Client: A histidine, one of a pair on the same strand, stands out at this site on a HIT family protein from Spirochaetota.

The target is: METIFTKIRDGAIPSVKLHQDELCFVILDINPVNKGHALVISNEPYPTLADCPVETLAHMMDVVQRTDAKLREVLSCEATNIVINNGEASGQEVALLHIHVIPRHRGDQKHIHLTKEQYAEGEMARLGTTLEF

The starting nanobody is: QVQLVESGGGLVQPGGSLRLSCAASGIIFSRYIAGWYRQAPGKQRELVARSYPGGVTEYADSVKGRFTISRDNDKSTVYLQMNSLKPEDTAVYYCNISNYSDSWFGPGSSWGQGTQVTVSS

The predicted pose of the binder on its target:
Amino acid sequence: METIFTKIRDGAIPSVKLHQDELCFVILDINPVNKGHALVISNEPYPTLADCPVETLAHMMDVVQRTDAKLREVLSCEATNIVINNGEASGQEVALLHIHVIPRHRGDQKHIHLTKEQYAEGEMARLGTTLEF
Amino acid sequence: QVQLVESGGGLVQPGGSLRLSCAASGIIFSRYIAGWYRQAPGKQRELVARSYPGGVTEYADSVKGRFTISRDNDKSTVYLQMNSLKPEDTAVYYCNISNYSDSWFGPGSSWGQGTQVTVSS
Repeated sequence: METIFTKIRDGAIPSVKLHQDELCFVILDINPVNKGHALVISNEPYPTLADCPVETLAHMMDVVQRTDAKLREVLSCEATNIVINNGEASGQEVALLHIHVIPRHRGDQKHIHLTKEQYAEGEMARLGTTLEF
Repeated sequence: QVQLVESGGGLVQPGGSLRLSCAASGIIFSRYIAGWYRQAPGKQRELVARSYPGGVTEYADSVKGRFTISRDNDKSTVYLQMNSLKPEDTAVYYCNISNYSDSWFGPGSSWGQGTQVTVSS
């Protein structure tokens, strides 16, 4: 399957790559939330988290950890958001597993405000029974 | 909110030329991938051309050498110059603005309403 990320992986279109190995690569987002916003992207075109083999996912999370450390060192950011959007309904625009690593600074005004739901009496406990695994 | 306004479509004879324009608002245009797609009746929408930030361009094989994509970042506009038009180029042409960013973080992929191009005698 060919996507914008597979073209970037193969050098067909330009990118700013921070890292590349046998399982994944890291680039800067061209429209960052904050400067240094990075993407950790699987080499194999797994559509979402659920499609990715556990060993590959574990490796990608190690790369995420290293990316986080590098951002904190270089940008002196105080925090990061690590985000994976899995499926179109969550806002995933490219159907190839990518993990956002977003540097955050005190006062950067990058807040997410979401409406929330409320459980009816007993509803949370009943749902919990069906979701247990 | 992103808005895309296409213009320049119409009826033209084989061998003729048309220039499509797509003006964008609500984004920092220079940071986005801008492209043209087309859809003929009963067919899937297909890529025609893309313009990437930094000047890289990409074309479908069927239009290479005949079509040229360009952009004017100051006017937030992407153009498609279509020369040597053929009946098989008849389709609705759509402007597209996109990037790597998921729509959870802000505007993702956006499409224009489309402009009809008809190539016939």

Consultant: Numbering runs sequentially along each chain. Every structure and outcome here comes from prediction, not measurement. The starting nanobody, our first incumbent, has no reliably modelled position on the target.

Client: What does Y52T+P53A do in CDR2?

Consultant: It ranks lower. Both side chains shrink, but neither design docks convincingly, so contacts offer no explanation.

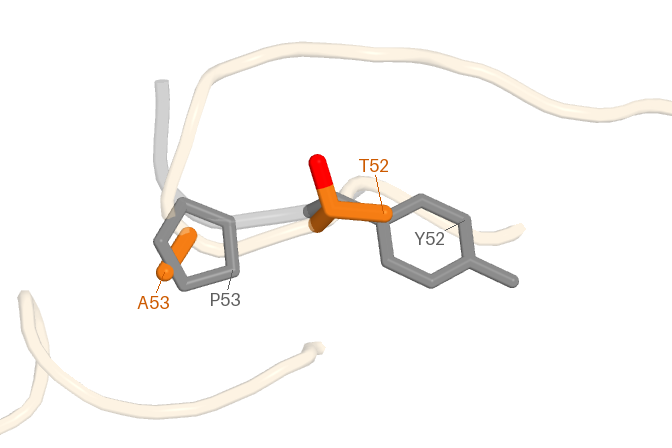
Y52T+P53A, with the old binder laid onto the new pose and no target residue near enough to draw; close-ups show old side chains gray, new ones orange and target residues blue. These views use one predicted model apiece and draw its polar contacts as dashes; the description keeps to bonds found in a majority of the models.

Client: And Y100L+G108A in CDR3?

Consultant: Computed binding goes down. An aromatic ring and a flexible glycine go together, and with the pose still uncertain, neither can be singled out.

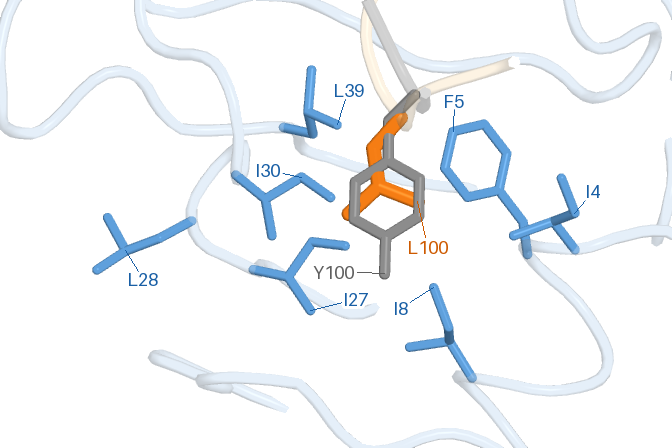
Y100L with target I4, F5, I8, I30 and L39.

Client: What about S103A+F105T?

Consultant: That ranks worse. CDR3 gives up a hydroxyl at 103 and a large hydrophobic ring at 105, and placement remains unresolved.

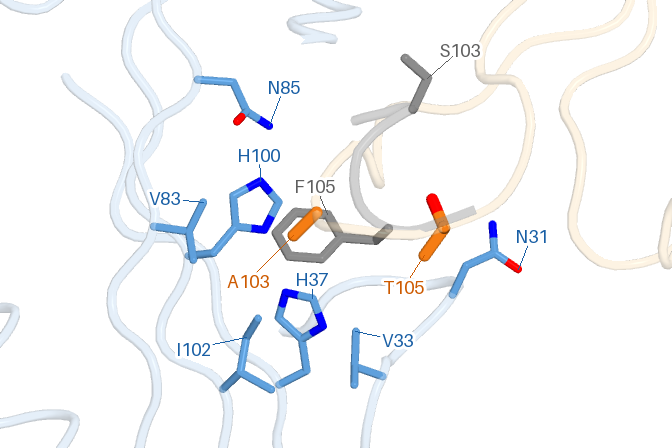
S103A+F105T with target V33, V83, H100 and I102.

Client: Next is S109D.

Consultant: Predicted affinity is lower. This adds a negative charge to CDR3, but there is no trustworthy interface to show why that hurts.

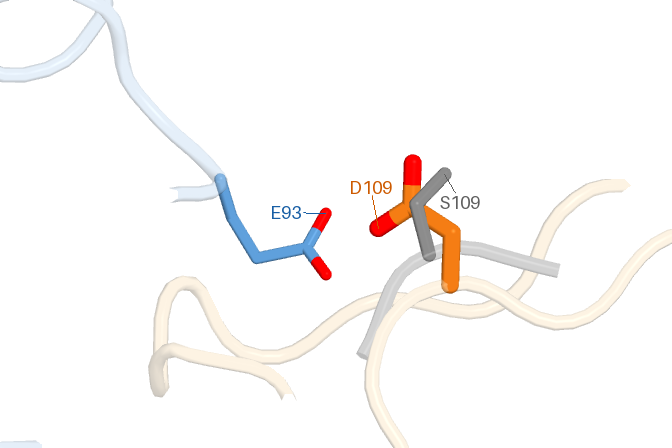
S109D with target E93.

Client: And D102T, which removes a charge from that loop?

Consultant: The modelled interaction gets weaker. As a lone substitution, it suggests the aspartate is useful, though its partners cannot yet be identified.

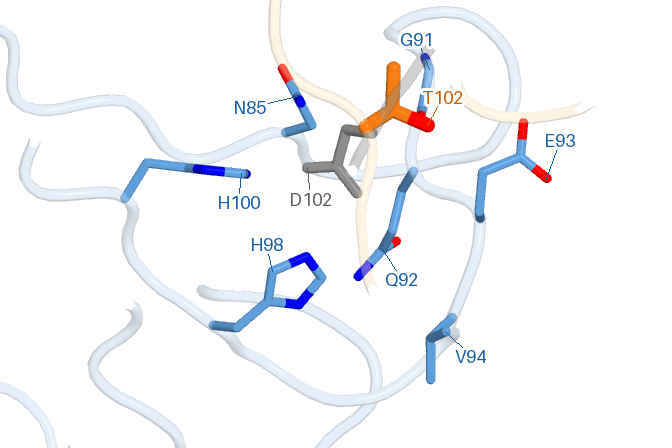
D102T with target N85, H98 and H100.

Client: How does R50M+V56T fare?

Consultant: The ranking is about the same. CDR2 loses a positive charge and gains a hydroxyl without settling the pose, so the starting design remains the incumbent.

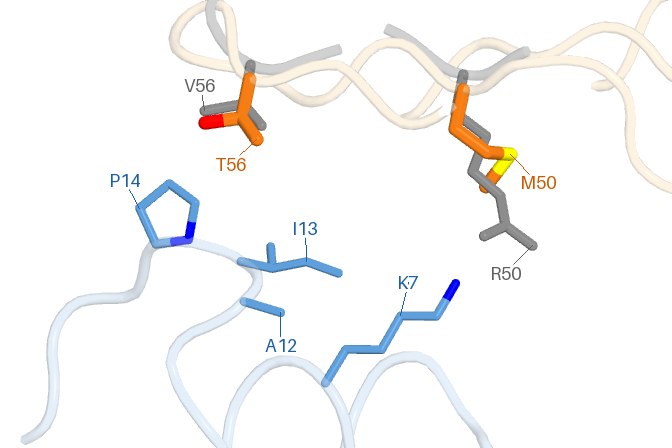
R50M+V56T with target K7, A12, I13 and P14.

Client: What about R31N in CDR1?

Consultant: Computed binding goes up, and this becomes the incumbent. A credible pose appears, with the new asparagine resting against target I30 and N31 and hydrogen bonding to the latter. A short, neutral amide probably fits this target loop more easily than a long, charged arginine.

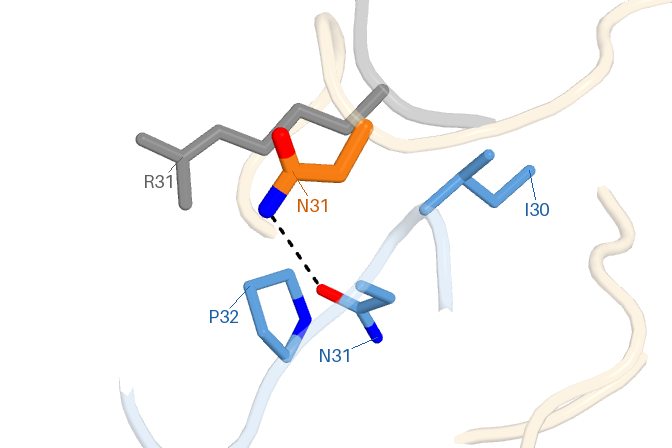
R31N with target I30, N31 and P32.

Client: Then I33M, nearby?

Consultant: Predicted affinity is essentially unchanged, so I33 stays. The isoleucine touches target I30, whereas methionine reaches target I4, which binder Y52 also picks up. This looks like an even exchange of hydrophobic contacts.

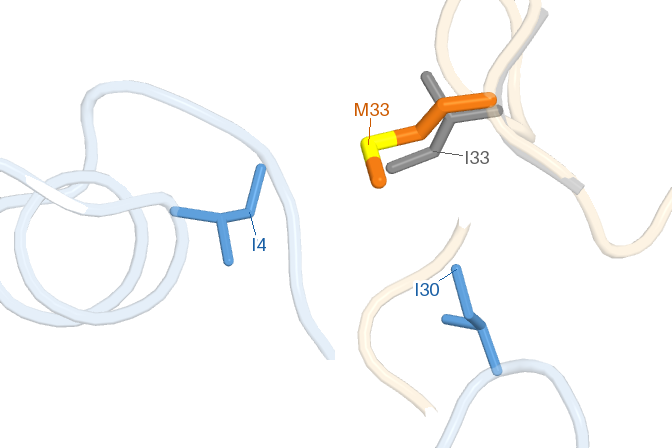
I33M with target I4 and I30.

Client: What happens with P53W+W104I?

Consultant: It ranks higher, and both substitutions are carried forward. In CDR2, proline meets only target I30, while tryptophan spreads over I4, I13, P14 and I30 and hydrogen bonds to the P14 backbone. In CDR3, position 104 leaves target I112 and L114 and merely grazes N85, S90 and G91.

Binder N31 and Y100 gain hydrogen bonds to the target I30 backbone, though some contact with target N31 is lost. Binder Y52 meets target K7, and binder R50 is no longer near that like charge. Covering the hydrophobic patch plausibly helps, but the credit belongs to the pair.

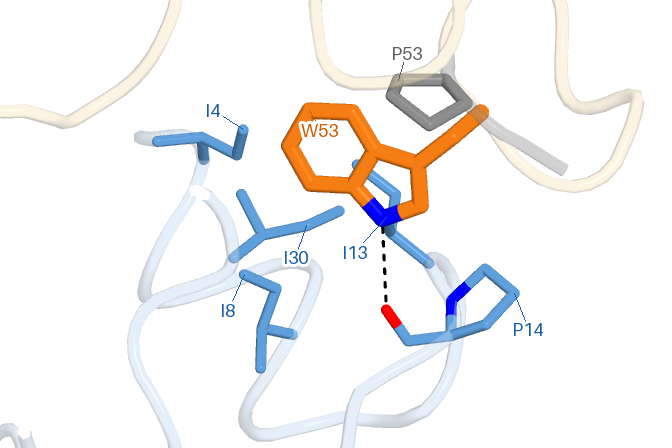
P53W with target I4, I13, P14 and I30, the old binder laid onto the new pose.

Client: And Y100E?

Consultant: The modelled interaction gets weaker. The tyrosine nestles among target I4, F5, I8, D29, I30 and L39. Glutamate keeps only the I30 contact and the hydrogen bond to its backbone, and brings a negative charge near D29. Binder S101 gains a hydrogen bond to D29, but that apparently cannot offset the repulsion and the vacated hydrophobic pocket.

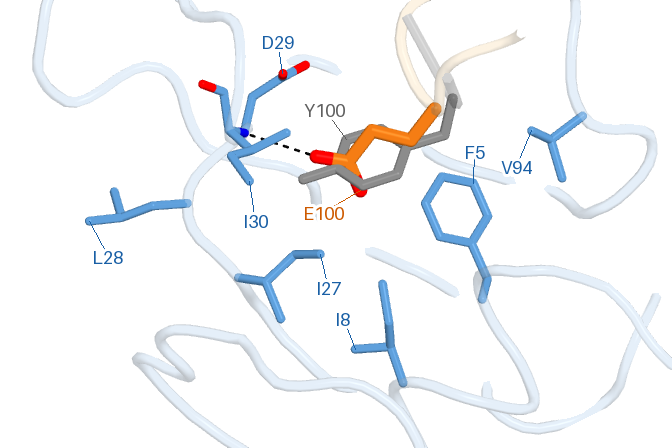
Y100E with target F5, I8, D29 and I30.

Client: How about W53L+S101G?

Consultant: It ranks about level, and the incumbent stays. Leucine retains only target I30, and position 101 is peripheral as either serine or glycine. Binder N31 and Y100 lose their hydrogen bonds to the I30 backbone, while binder N31 and Y32 regain contact with target N31. That may compensate, so tryptophan at 53 does not look indispensable.

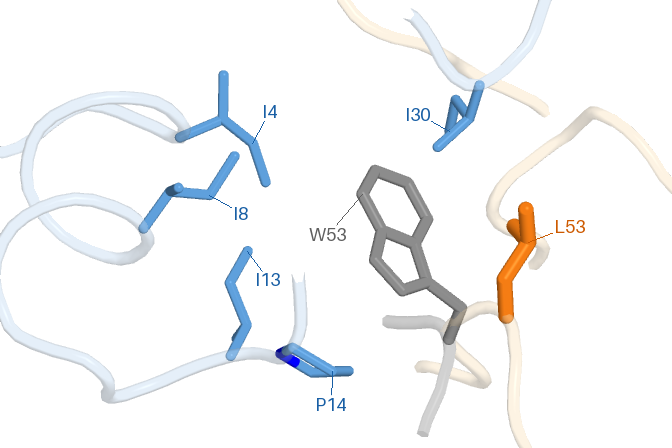
W53L with target I4, I13, P14 and I30.

Client: And W53F+E58D?

Consultant: This step ranks worse. Phenylalanine keeps target I13 and I30 but loses I4 and P14, including the hydrogen bond. The shorter acid at 58 preserves the salt bridge to target K7. Since the leucine variant loses more contact at 53 and holds its rank, ring size alone does not explain the drop, and E58D may contribute.

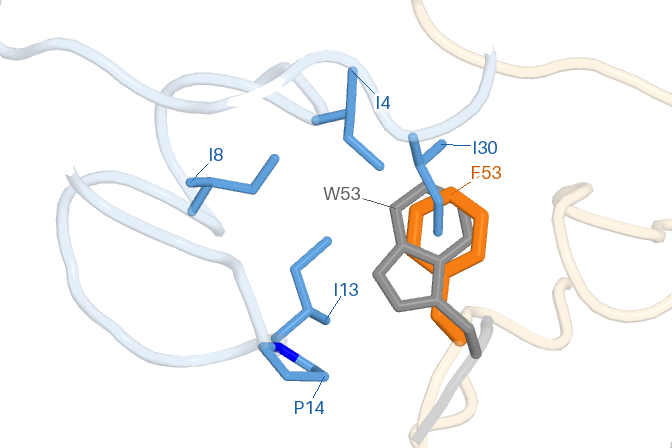
W53F with target I4, I13, P14 and I30.

Client: What does G54I+I104Q do?

Consultant: Computed binding goes down sharply. Isoleucine presses against target P14, which glycine only brushes, and glutamine gains a hydrogen bond to target N85. However, binder W53 loses its hold on P14, and binder R50 comes near the like charge of target K7. Bulk at 54 may displace its neighbour, though the glutamine could also be costly.

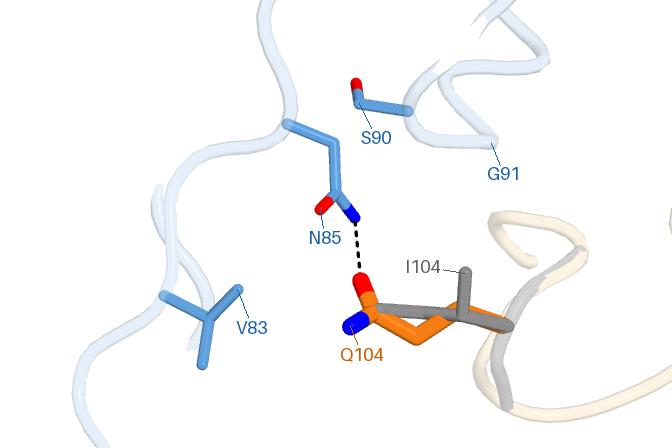
I104Q with target V83, N85, S90 and G91.

Client: Next is Y52M+F105E.

Consultant: Predicted affinity is far lower, and the pose becomes unreliable. In the incumbent, Y52 lies against target I4, K7 and I13, while F105 sits among target V33, V83, H100 and I102. A carboxylate should suit that largely nonpolar pocket poorly, but both rings go at once, so their shares are unknown.

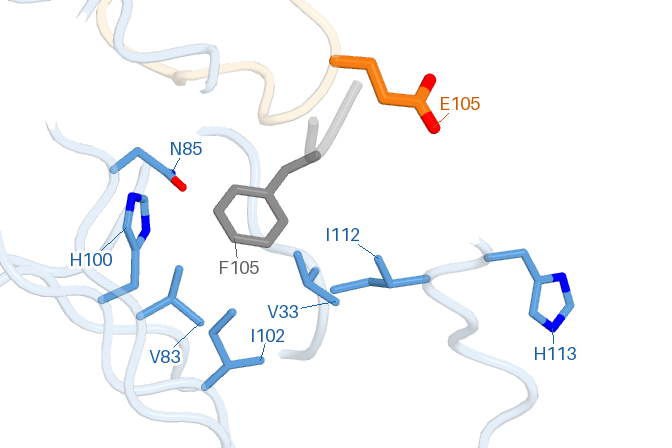
F105E with target V33, V83, H100 and I102, the variant laid onto the earlier design's pose.

Client: What about N31R+I104W, restoring two starting residues?

Consultant: It ranks lower. Arginine bonds to target N31 through the backbone but loses the asparagine's hold on target I30. Tryptophan gains target V83 and I112, while binder E58 loses its salt bridge to target K7. This fits the earlier preference for asparagine at 31, without isolating the effect at 104.

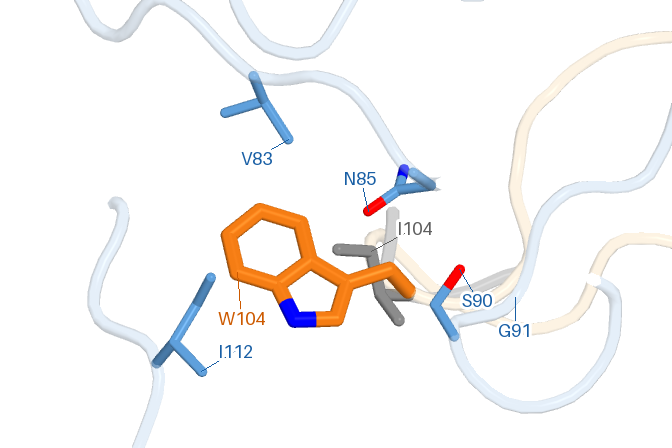
I104W with target V83, N85 and I112.

Client: And V56L+G108P?

Consultant: The modelled interaction gets stronger, and both substitutions are kept. Valine only skims target A12, I13 and P14, whereas the longer leucine lies against K7 and I13. Proline turns a glancing contact with target E93 into a closer one and may stiffen CDR3. Binder Y32 also meets target N31. Either substitution, or both, could be responsible.

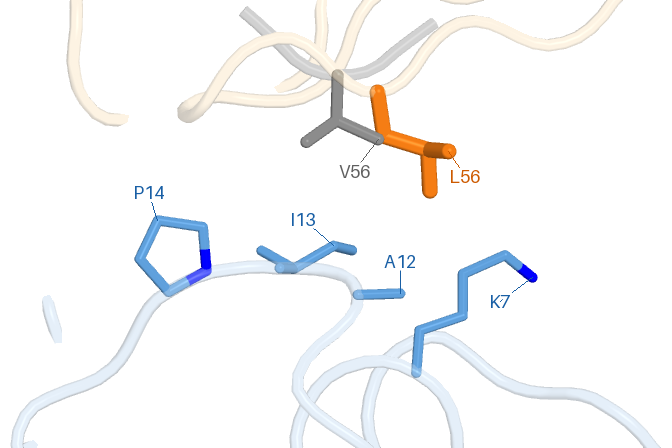
V56L with target K7, A12, I13 and P14.

Client: Which design is best overall?

Consultant: The one carrying R31N+P53W+V56L+W104I+G108P. It ranks far higher than the start and has a confidently predicted interface.

Its sequence is: QVQLVESGGGLVQPGGSLRLSCAASGIIFSNYIAGWYRQAPGKQRELVARSYWGGLTEYADSVKGRFTISRDNDKSTVYLQMNSLKPEDTAVYYCNISNYSDSIFGPPSSWGQGTQVTVSS

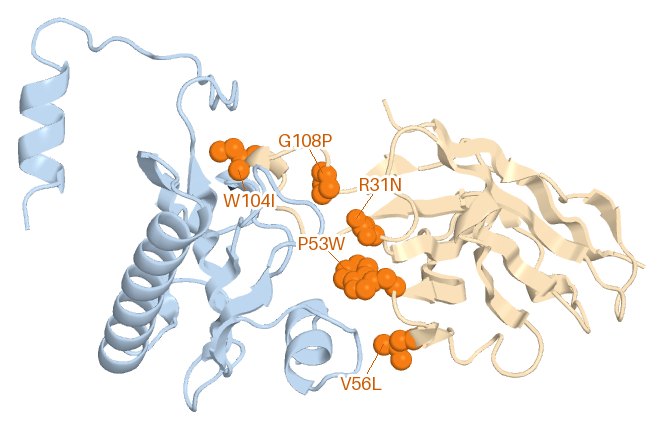
The final complex, with the target pale blue, the binder pale orange and side chains that differ from the start as orange spheres.

Client: So what does this target want from a binder?

Consultant: The predictions favor hydrophobic cover with well-placed polar groups. In CDR3, that means an aromatic Y100 in the pocket around target F5, I8 and L39, and F105 against target V33, V83 and I102. Between them, the small acid D102 hydrogen bonds to target N85 and the histidine pair, H98 and H100. Binder S103 pairs backbones with target G91, and P108 rests on target E93.

In CDR1, a short amide at 31 suits the target's I30 loop. In CDR2, Y52, W53 and L56 cover the patch around target I4, K7, I13 and P14, with some latitude at 53, while an acid at 58 pairs with K7.

The predictions disfavor arginine at binder position 31, glutamate at 100 and threonine at 102, as well as aspartate at 109 in the starting design. Bulk at 54 and an acid at 105 also look risky, although each appears only alongside another substitution.